# Reading a minibinder's interface with a CinA family protein

A phenylalanine on one of the target's helices marks the edge of the binding site, next to a patch of glycines and alanines whose small size leaves room for an aromatic ring. The target is a CinA family protein from Gammaproteobacteria, possibly a single domain of it, and the binder is a 69-residue design with two main helices.

Target sequence: MPETEIVRICEHIGIRLRELGGHLVTVESCTGGGIAWHITSVSGSSDWFDRSLVTYSNRAKTELAGVPEVLIDEHGAVSEQTAVAMAEGGMAFSGADFALSVTGIAGPDGGSEEKPVGTVCFAWSHRGPGDFRVVETDTRRFPGSRNDVRLASILHALAGFSSMLDRVGNRQGS

Starting binder: MSEKEKILEILRKQFYEAGKIYIALVKSAIKNLGIEDPTEELRIKSKLRQIYFKIAGIYKKAILAVKRL

Here is the predicted structure of the unmutated complex.
């Protein structure tokens, strides 16, 4: 069950963030707040989860997360470049130590030949040594309905973040 | 239009212009400095991105402060 796996991942994220002493901000688009919904369904998440910015429209990406308008014009709202700016904006505006972002085409409409329905872009960002920003990205195409794409995006965003935290923790503590 | 609304319009315009300037600067720096090392390119992009978001944050705070007047 994806929901059971999401809960397990969120519990692991909580363990890692408490150990690292950090807070997470999420910046969502196609998932509509679903990542925040799943995170906040886990008891104790207020210890490590700061906030979510639901930047559903392009204007909201600019106004809430500072994504440059021209970046969206040139690469599209569904792009790794836009996902990076969403995550970095979330961190910059909240002061959080970690961010993840998701922007994609859940469908049934909105796809193109280059970016078919189910295309979703992700970014995961954290503050590295000397305040250097470390960012990782990924692009996936998920099959199924609008809700299948949204749920797969939530799972992938959280799983990717959990994996990143494990790598950060190993470098600092191993 | 009230003075408050005029100030908000200026701040929003300046905020959007800052984003345009940042993207143009990234493109100009990469192209005109002949940066071909992918690691150096990522480092420069990251530094310019961080500077931009500091500036964007200042505008966001200013807009919120004016709204509260």
């Amino acid at each position: 069950m994806p929901e059971t796996e999401i809960v397990r991942i969120c519990e692991h994220i909580g363990i890692r963030l408490r150990e690292l002493g950090g807070h997470l901000v999420t910046v969502e688009s196609c998932t509509g707040g679903g990542i925040a919904w799943h995170i906040t369904s886990v008891s104790g998440s207020s210890d490590w989860f700061d906030r979510s910015l639901v930047t559903y429209s392009n204007r909201a990406k600019t106004e809430l997360a500072g994504v440059p308008e021209v970046l969206i014009d040139e690469h599209g709202a569904v792009s790794e470049q836009t996902a990076v700016a969403m995550a970095e904006g979330g961190m910059a505006f909240s002061g959080a130590d970690f961010a993840l972002s998701v922007t994609g085409i859940a469908g049934p409409d909105g796809g193109s030949e280059e970016k078919p329905v189910g295309t979703v872009c992700f970014a995961w960002s954290h503050r590295g040594p000397g305040d250097f920003r470390v960012v990782e990205t990924d692009t996936r195409r998920f099959p199924g309905s609008r809700n299948d794409v949204r749920l797969a995006s939530i799972l992938h965003a959280l799983a990717g973040f959990s994996s990143m935290l494990d790598r950060v923790g190993n470098r600092q503590g191993s | 239009m009230s003075e408050k609304e005029k100030i908000l319009e200026i701040l929003r315009k300046q905020f959007y212009e800052a984003g345009k300037i940042y993207i143009a600067l990234v493109k100009s720096a990469i192209k005109n400095l002949g940066i071909e090392d992918p690691t150096e390119e990522l480092r420069i992009k990251s530094k310019l991105r961080q500077i931009y978001f500091k500036i964007a944050g200042i505008y966001k705070k200013a807009i919120l402060a004016v709204k509260r007047l």

All structures and outcomes here are computed, and none has been tested by experiment. Each variant is made from, and compared with, the best design so far, called the parent. Edits always refer to the binder.

## Contacts along both helices

The first variant combines F15Y, S46D and Y52M. In the parent, F15 rests on target T62, S46 lies against target F132, and Y52 hydrogen-bonds to the backbone of target G66 while touching P68. The combination is predicted to be very damaging, and no reliable pose emerges. Methionine cannot make the tyrosine's hydrogen bond, but no single edit can be blamed.

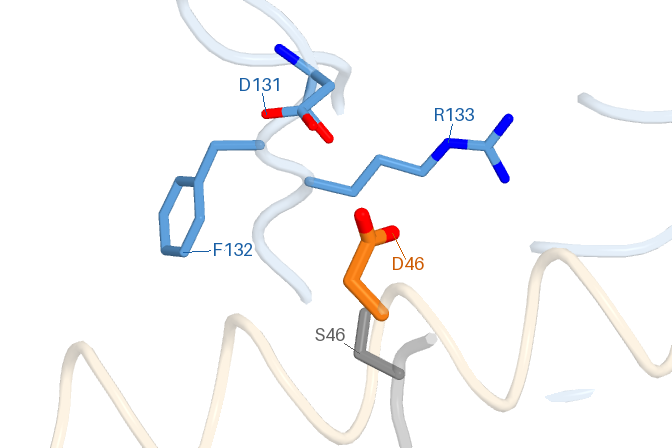
S46D near target D131, F132 and R133, with the old side chain gray, the new one orange and target residues blue. Here and below, any dashes link polar atoms that lie close in one sampled model; the description keeps to bonds found in a majority of the models.

K27A and K60L edit a lysine on each helix. K27 forms a salt bridge with target E74, while K60 hydrogen-bonds to the backbone of target L64 and leans on F93, the phenylalanine at the site's edge. The modelled interaction gets much weaker, leaving the binder's placement uncertain. Neither replacement has an amino group, so either lost polar link could matter.

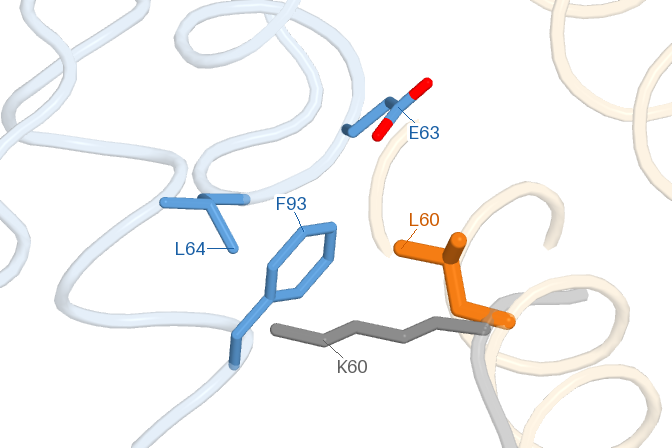
K60L, laid onto the parent's pose, with target E63, L64 and F93.

Next come G19D and F53A. G19 only grazes target P68 and V70, whereas F53 covers target G66, A85, E88, G89, A92 and F93. This variant scores far below the parent and yields no dependable pose. Removing the ring probably empties the hollow over those small residues, although a charge at position 19 could also be costly.

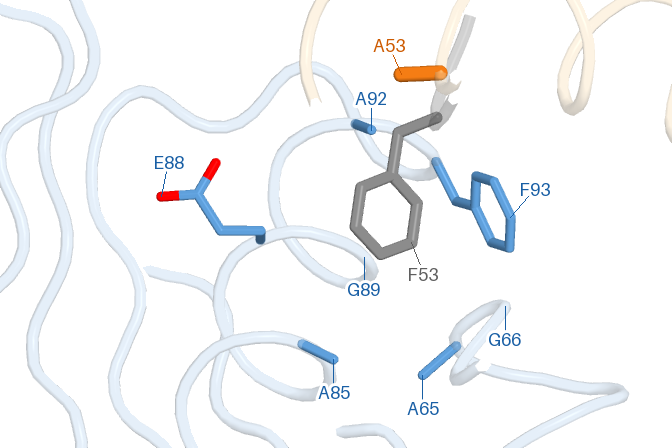
F53A, laid onto the parent's pose, with target A65, G66, A85, E88, G89, A92 and F93.

## The first helix and the target's T62–E74 stretch

F15R replaces the ring lying on target T62 with a long, positive side chain. It is predicted to be tolerated, scoring about level with the parent, which stays. R15 keeps the T62 contact and forms a salt bridge with target E69, while binder Y16 gains a hydrogen bond to target D73. Such exposed polar contacts may barely repay the cost of displacing water.

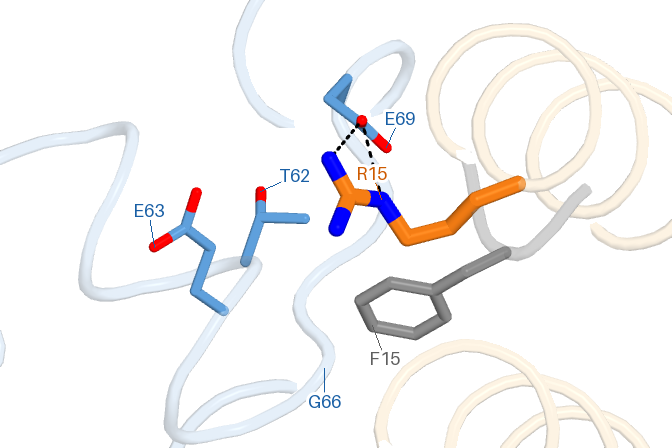
F15R beside target T62, E63, G66 and E69.

I23R acts on an isoleucine nestled against target P68, V70 and L71. The variant falls far below the parent, and the model cannot place it with confidence. A long, charged side chain probably fits this nonpolar patch poorly, even with acidic target E74 nearby.

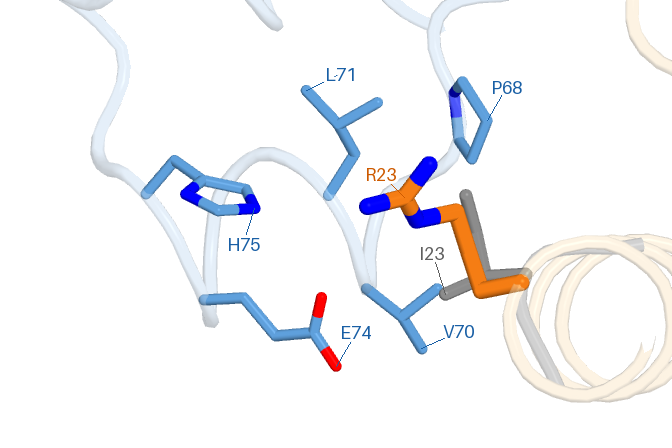
I23R among target P68, V70, L71, E74 and H75.

G19A adds a methyl group where glycine skims target P68 and V70. The modelled interaction gets weaker, again without a trustworthy pose. Alanine usually stabilizes a helix, so the likelier problem is space: the binder may approach too closely here to fit a side chain.

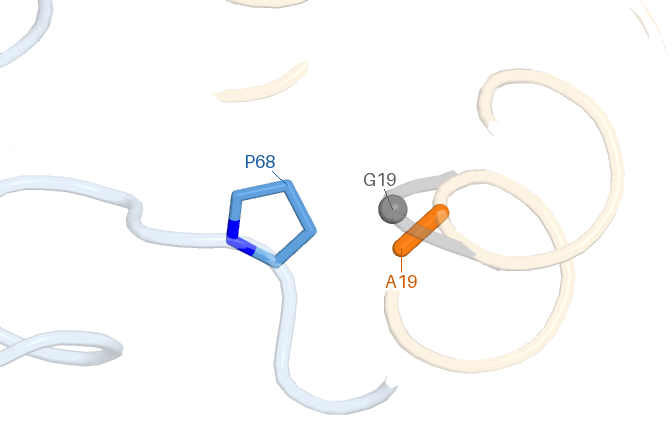
G19A next to target P68.

F15Y, now alone, adds a hydroxyl to the ring on target T62. It scores below the parent. Y15 still touches T62 and also hydrogen-bonds to its backbone, so the contacts do not explain the decline.

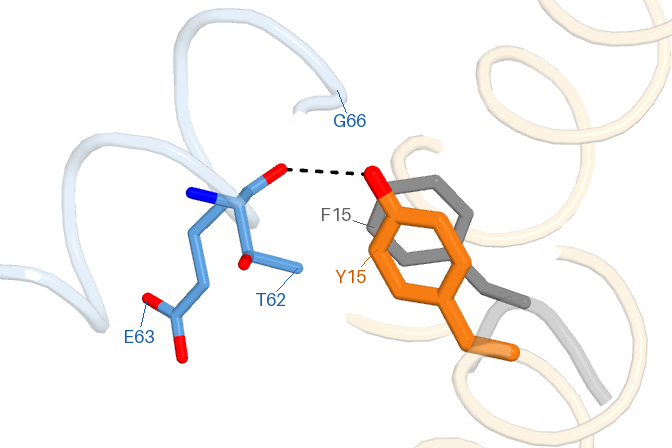
F15Y with target T62, E63 and G66.

## The second helix and the connecting loop

K27D, R49Y and K60L arrive together. K27 pairs with target E74, R49 lies across target V84 and E88, and K60 meets the target's L64 backbone and F93. The set is predicted to be severely damaging, with no convincing pose. Aspartate could repel E74, and three positive charges vanish beside a largely acidic surface, but their individual effects are unknown.

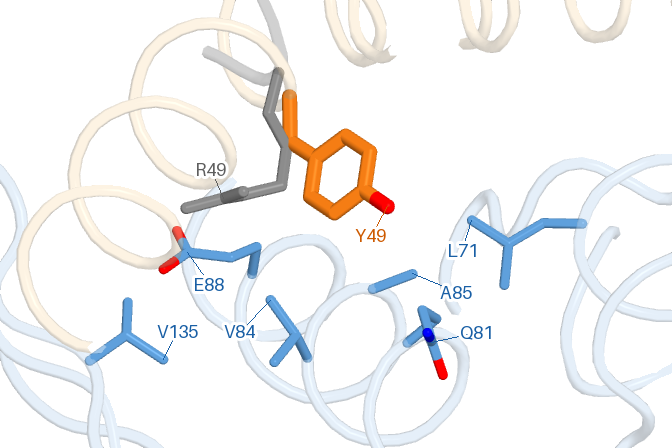
R49Y with target L71, Q81, V84, A85, E88 and V135.

S46R and Q50R change residues that touch target F132 and R133, respectively, on a strand. The modelled interaction gets stronger, and this variant becomes the parent. R46 stays on F132 and R50 forms a salt bridge with target D131, although binder F53 loses touch with target F93. The new charge pair is a plausible reason for the gain, but neither edit is tested alone.

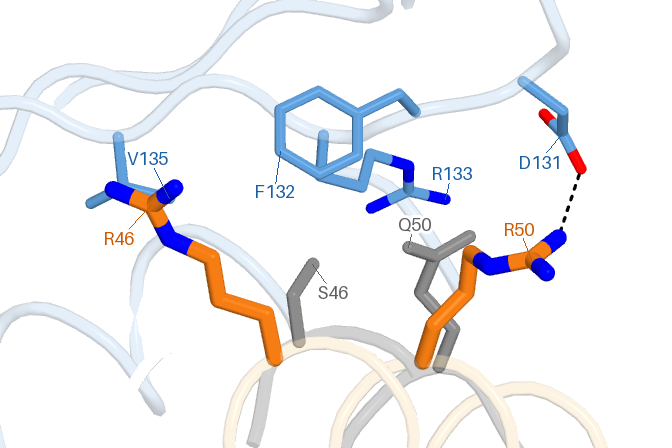
S46R and Q50R facing target D131, F132, R133 and V135.

The next variant joins L33Q and G34P, at loop positions with no lasting target contact, to G57F, where glycine just brushes target F93. It scores above the parent, and all three edits are carried forward. F57 now packs against F93, P34 grazes target R171, and Q33 has no stable partner. The pose also shifts: binder Y16 leaves target T62 and E63 for V70 and D73, and binder Y22 reaches target L71. Aromatic packing, a stiffer loop or both could account for the gain.

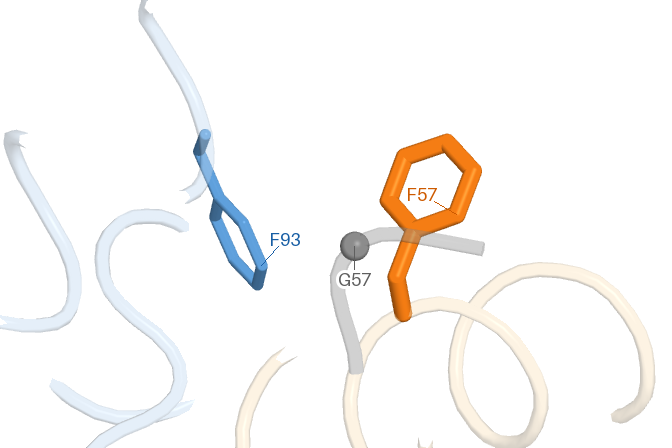
G57F beside target F93.

## Side chains facing the target's helices and strands

I23V shortens a side chain that now touches target V70, L71 and E74. The edit is predicted to be tolerated, with no real change, so the parent is kept. V23 holds V70 and L71 but loses E74. Elsewhere, binder I30 leaves target E80 and Q81, while binder P38, K47 and R50 gain contacts around target G130–F132. Set beside I23R, this suggests that compact, nonpolar character matters more than exact length.

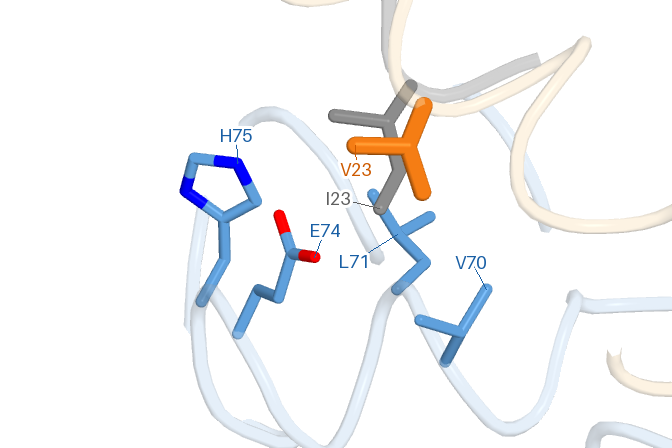
I23V with target V70, L71, E74 and H75.

Y22A is paired with R43K. Y22 sits on target P68, L71 and A85 and hydrogen-bonds to E88, while R43 touches target F132. The modelled interaction becomes far weaker, and no pose is secure. Losing the tyrosine's packing and hydrogen bond seems the likelier cause, although the milder lysine swap cannot be ruled out.

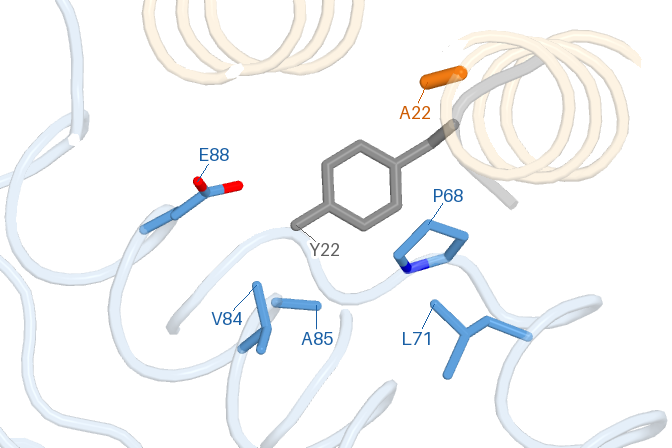
Y22A, laid onto the parent's pose, with target P68, L71, V84, A85 and E88.

R46D reverses the charge of a residue resting on target F132. It is predicted to be advantageous and passes into the new parent. D46 keeps F132 and engages target R133 through both a salt bridge and a hydrogen bond to its backbone, which apparently outweighs the like charge of nearby target E88. Binder R43 lets go of F132, but K27 gains target H75 and Q33 reaches target E136 and T137. Aspartate also appeared here in the first variant, where the accompanying edits or the different parent may have masked its value.

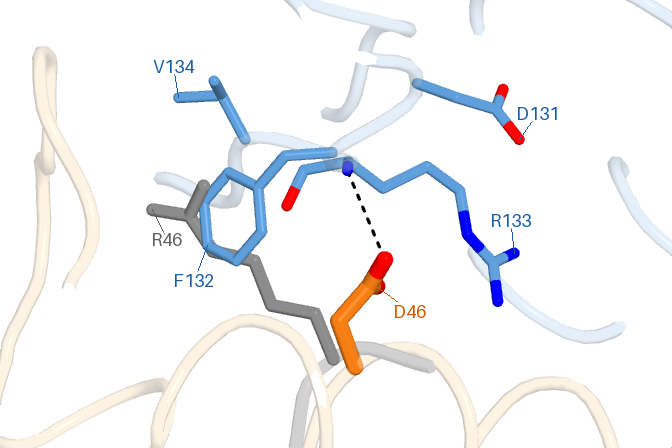
R46D against target D131, F132, R133 and V134.

Q33A trims the loop glutamine, which now touches target E136 and T137 and hydrogen-bonds to T137's side chain and backbone. The result scores far below the parent. A33 holds no lasting contact, and the loss spreads: binder Y16 stops packing against target D73, and binder Y22 against target L71 and A85. The glutamine probably anchors the loop and thereby helps seat the first helix.

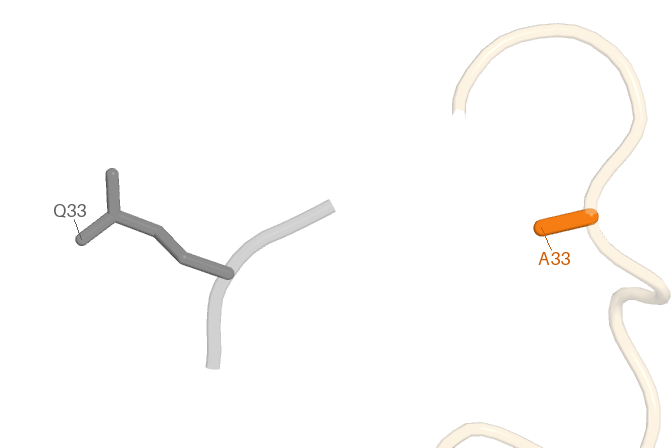
Q33A, with the parent laid onto the new pose and no target residue close enough to draw.

F15A, I30N and D46P span both helices. F15 touches target T62, I30 lies on target E80, Q81 and V84, and D46 engages target F132 and R133. Together they are predicted to be highly damaging. A15 and N30 make no persistent contacts, P46 retains only F132, and binder Q33 loses its hydrogen bond to the target's T137 backbone. Lost packing, lost charge pairing and proline's strain on a helix may all contribute.

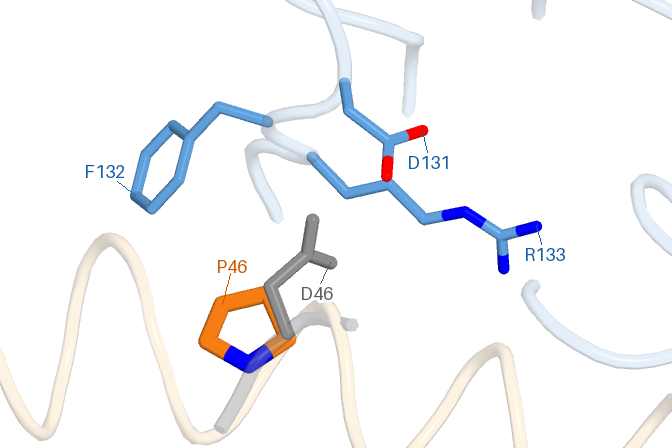
D46P near target D131, F132 and R133.

D46S restores the starting serine in place of the aspartate that holds target F132 and R133. The modelled interaction weakens sharply, and the parent stands. S46 scarcely reaches either residue, and binder Y16 loses target V70 and D73. New contacts, including binder K27's salt bridge with target E74, do not compensate. Since aspartate scores above both serine and arginine here, its pairing with R133 probably matters.

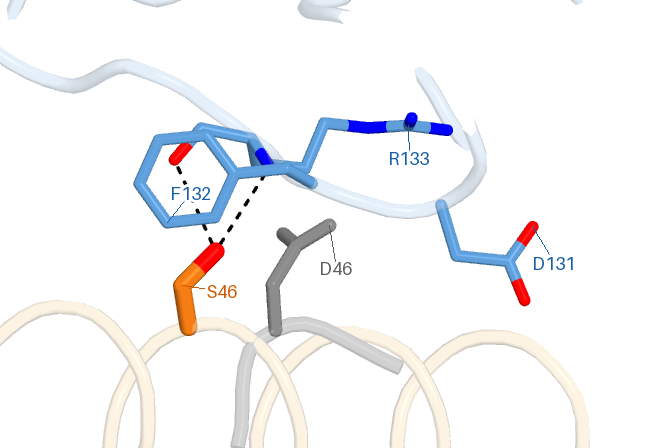
D46S near target D131, F132 and R133.

## What the target favors

The best design carries L33Q, G34P, S46D, Q50R and G57F. It scores far above the starting binder, and its interface is predicted with confidence.

Final binder: MSEKEKILEILRKQFYEAGKIYIALVKSAIKNQPIEDPTEELRIKDKLRRIYFKIAFIYKKAILAVKRL

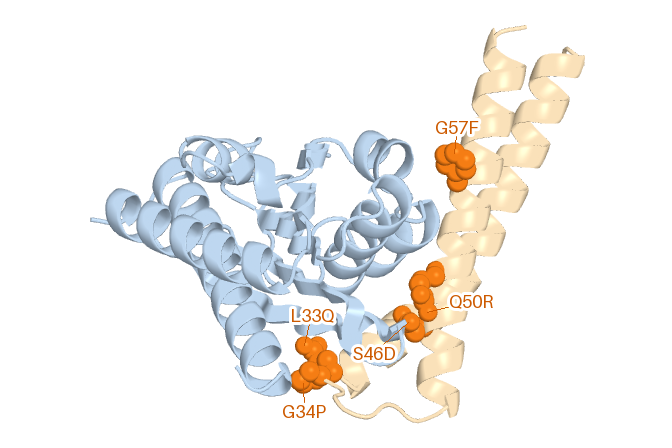
The final complex, with the target pale blue, the binder pale orange and side chains that differ from the start as orange spheres.

The predictions favor a nonpolar center held by specific polar contacts at its edges. Single edits give the clearest guidance: aspartate at binder position 46 for target R133, glutamine at 33 for target T137, isoleucine or valine at 23 for target V70 and L71, and glycine at 19 near target P68. Position 15, on target T62, accepts phenylalanine or arginine but does worse with tyrosine.

Grouped edits give less certain support for the rest. The preferred design places F53 over the target's small residues around G89, F57 on target F93, Y22 and Y52 around target P68, I30 on target V84, and R50 opposite target D131.

The predictions argue against adding bulk at position 19, putting arginine at 23, or giving up the polar contacts at 33 and 46. More tentatively, they discourage stripping the central aromatic rings or the positive charges at 27, 49 and 60.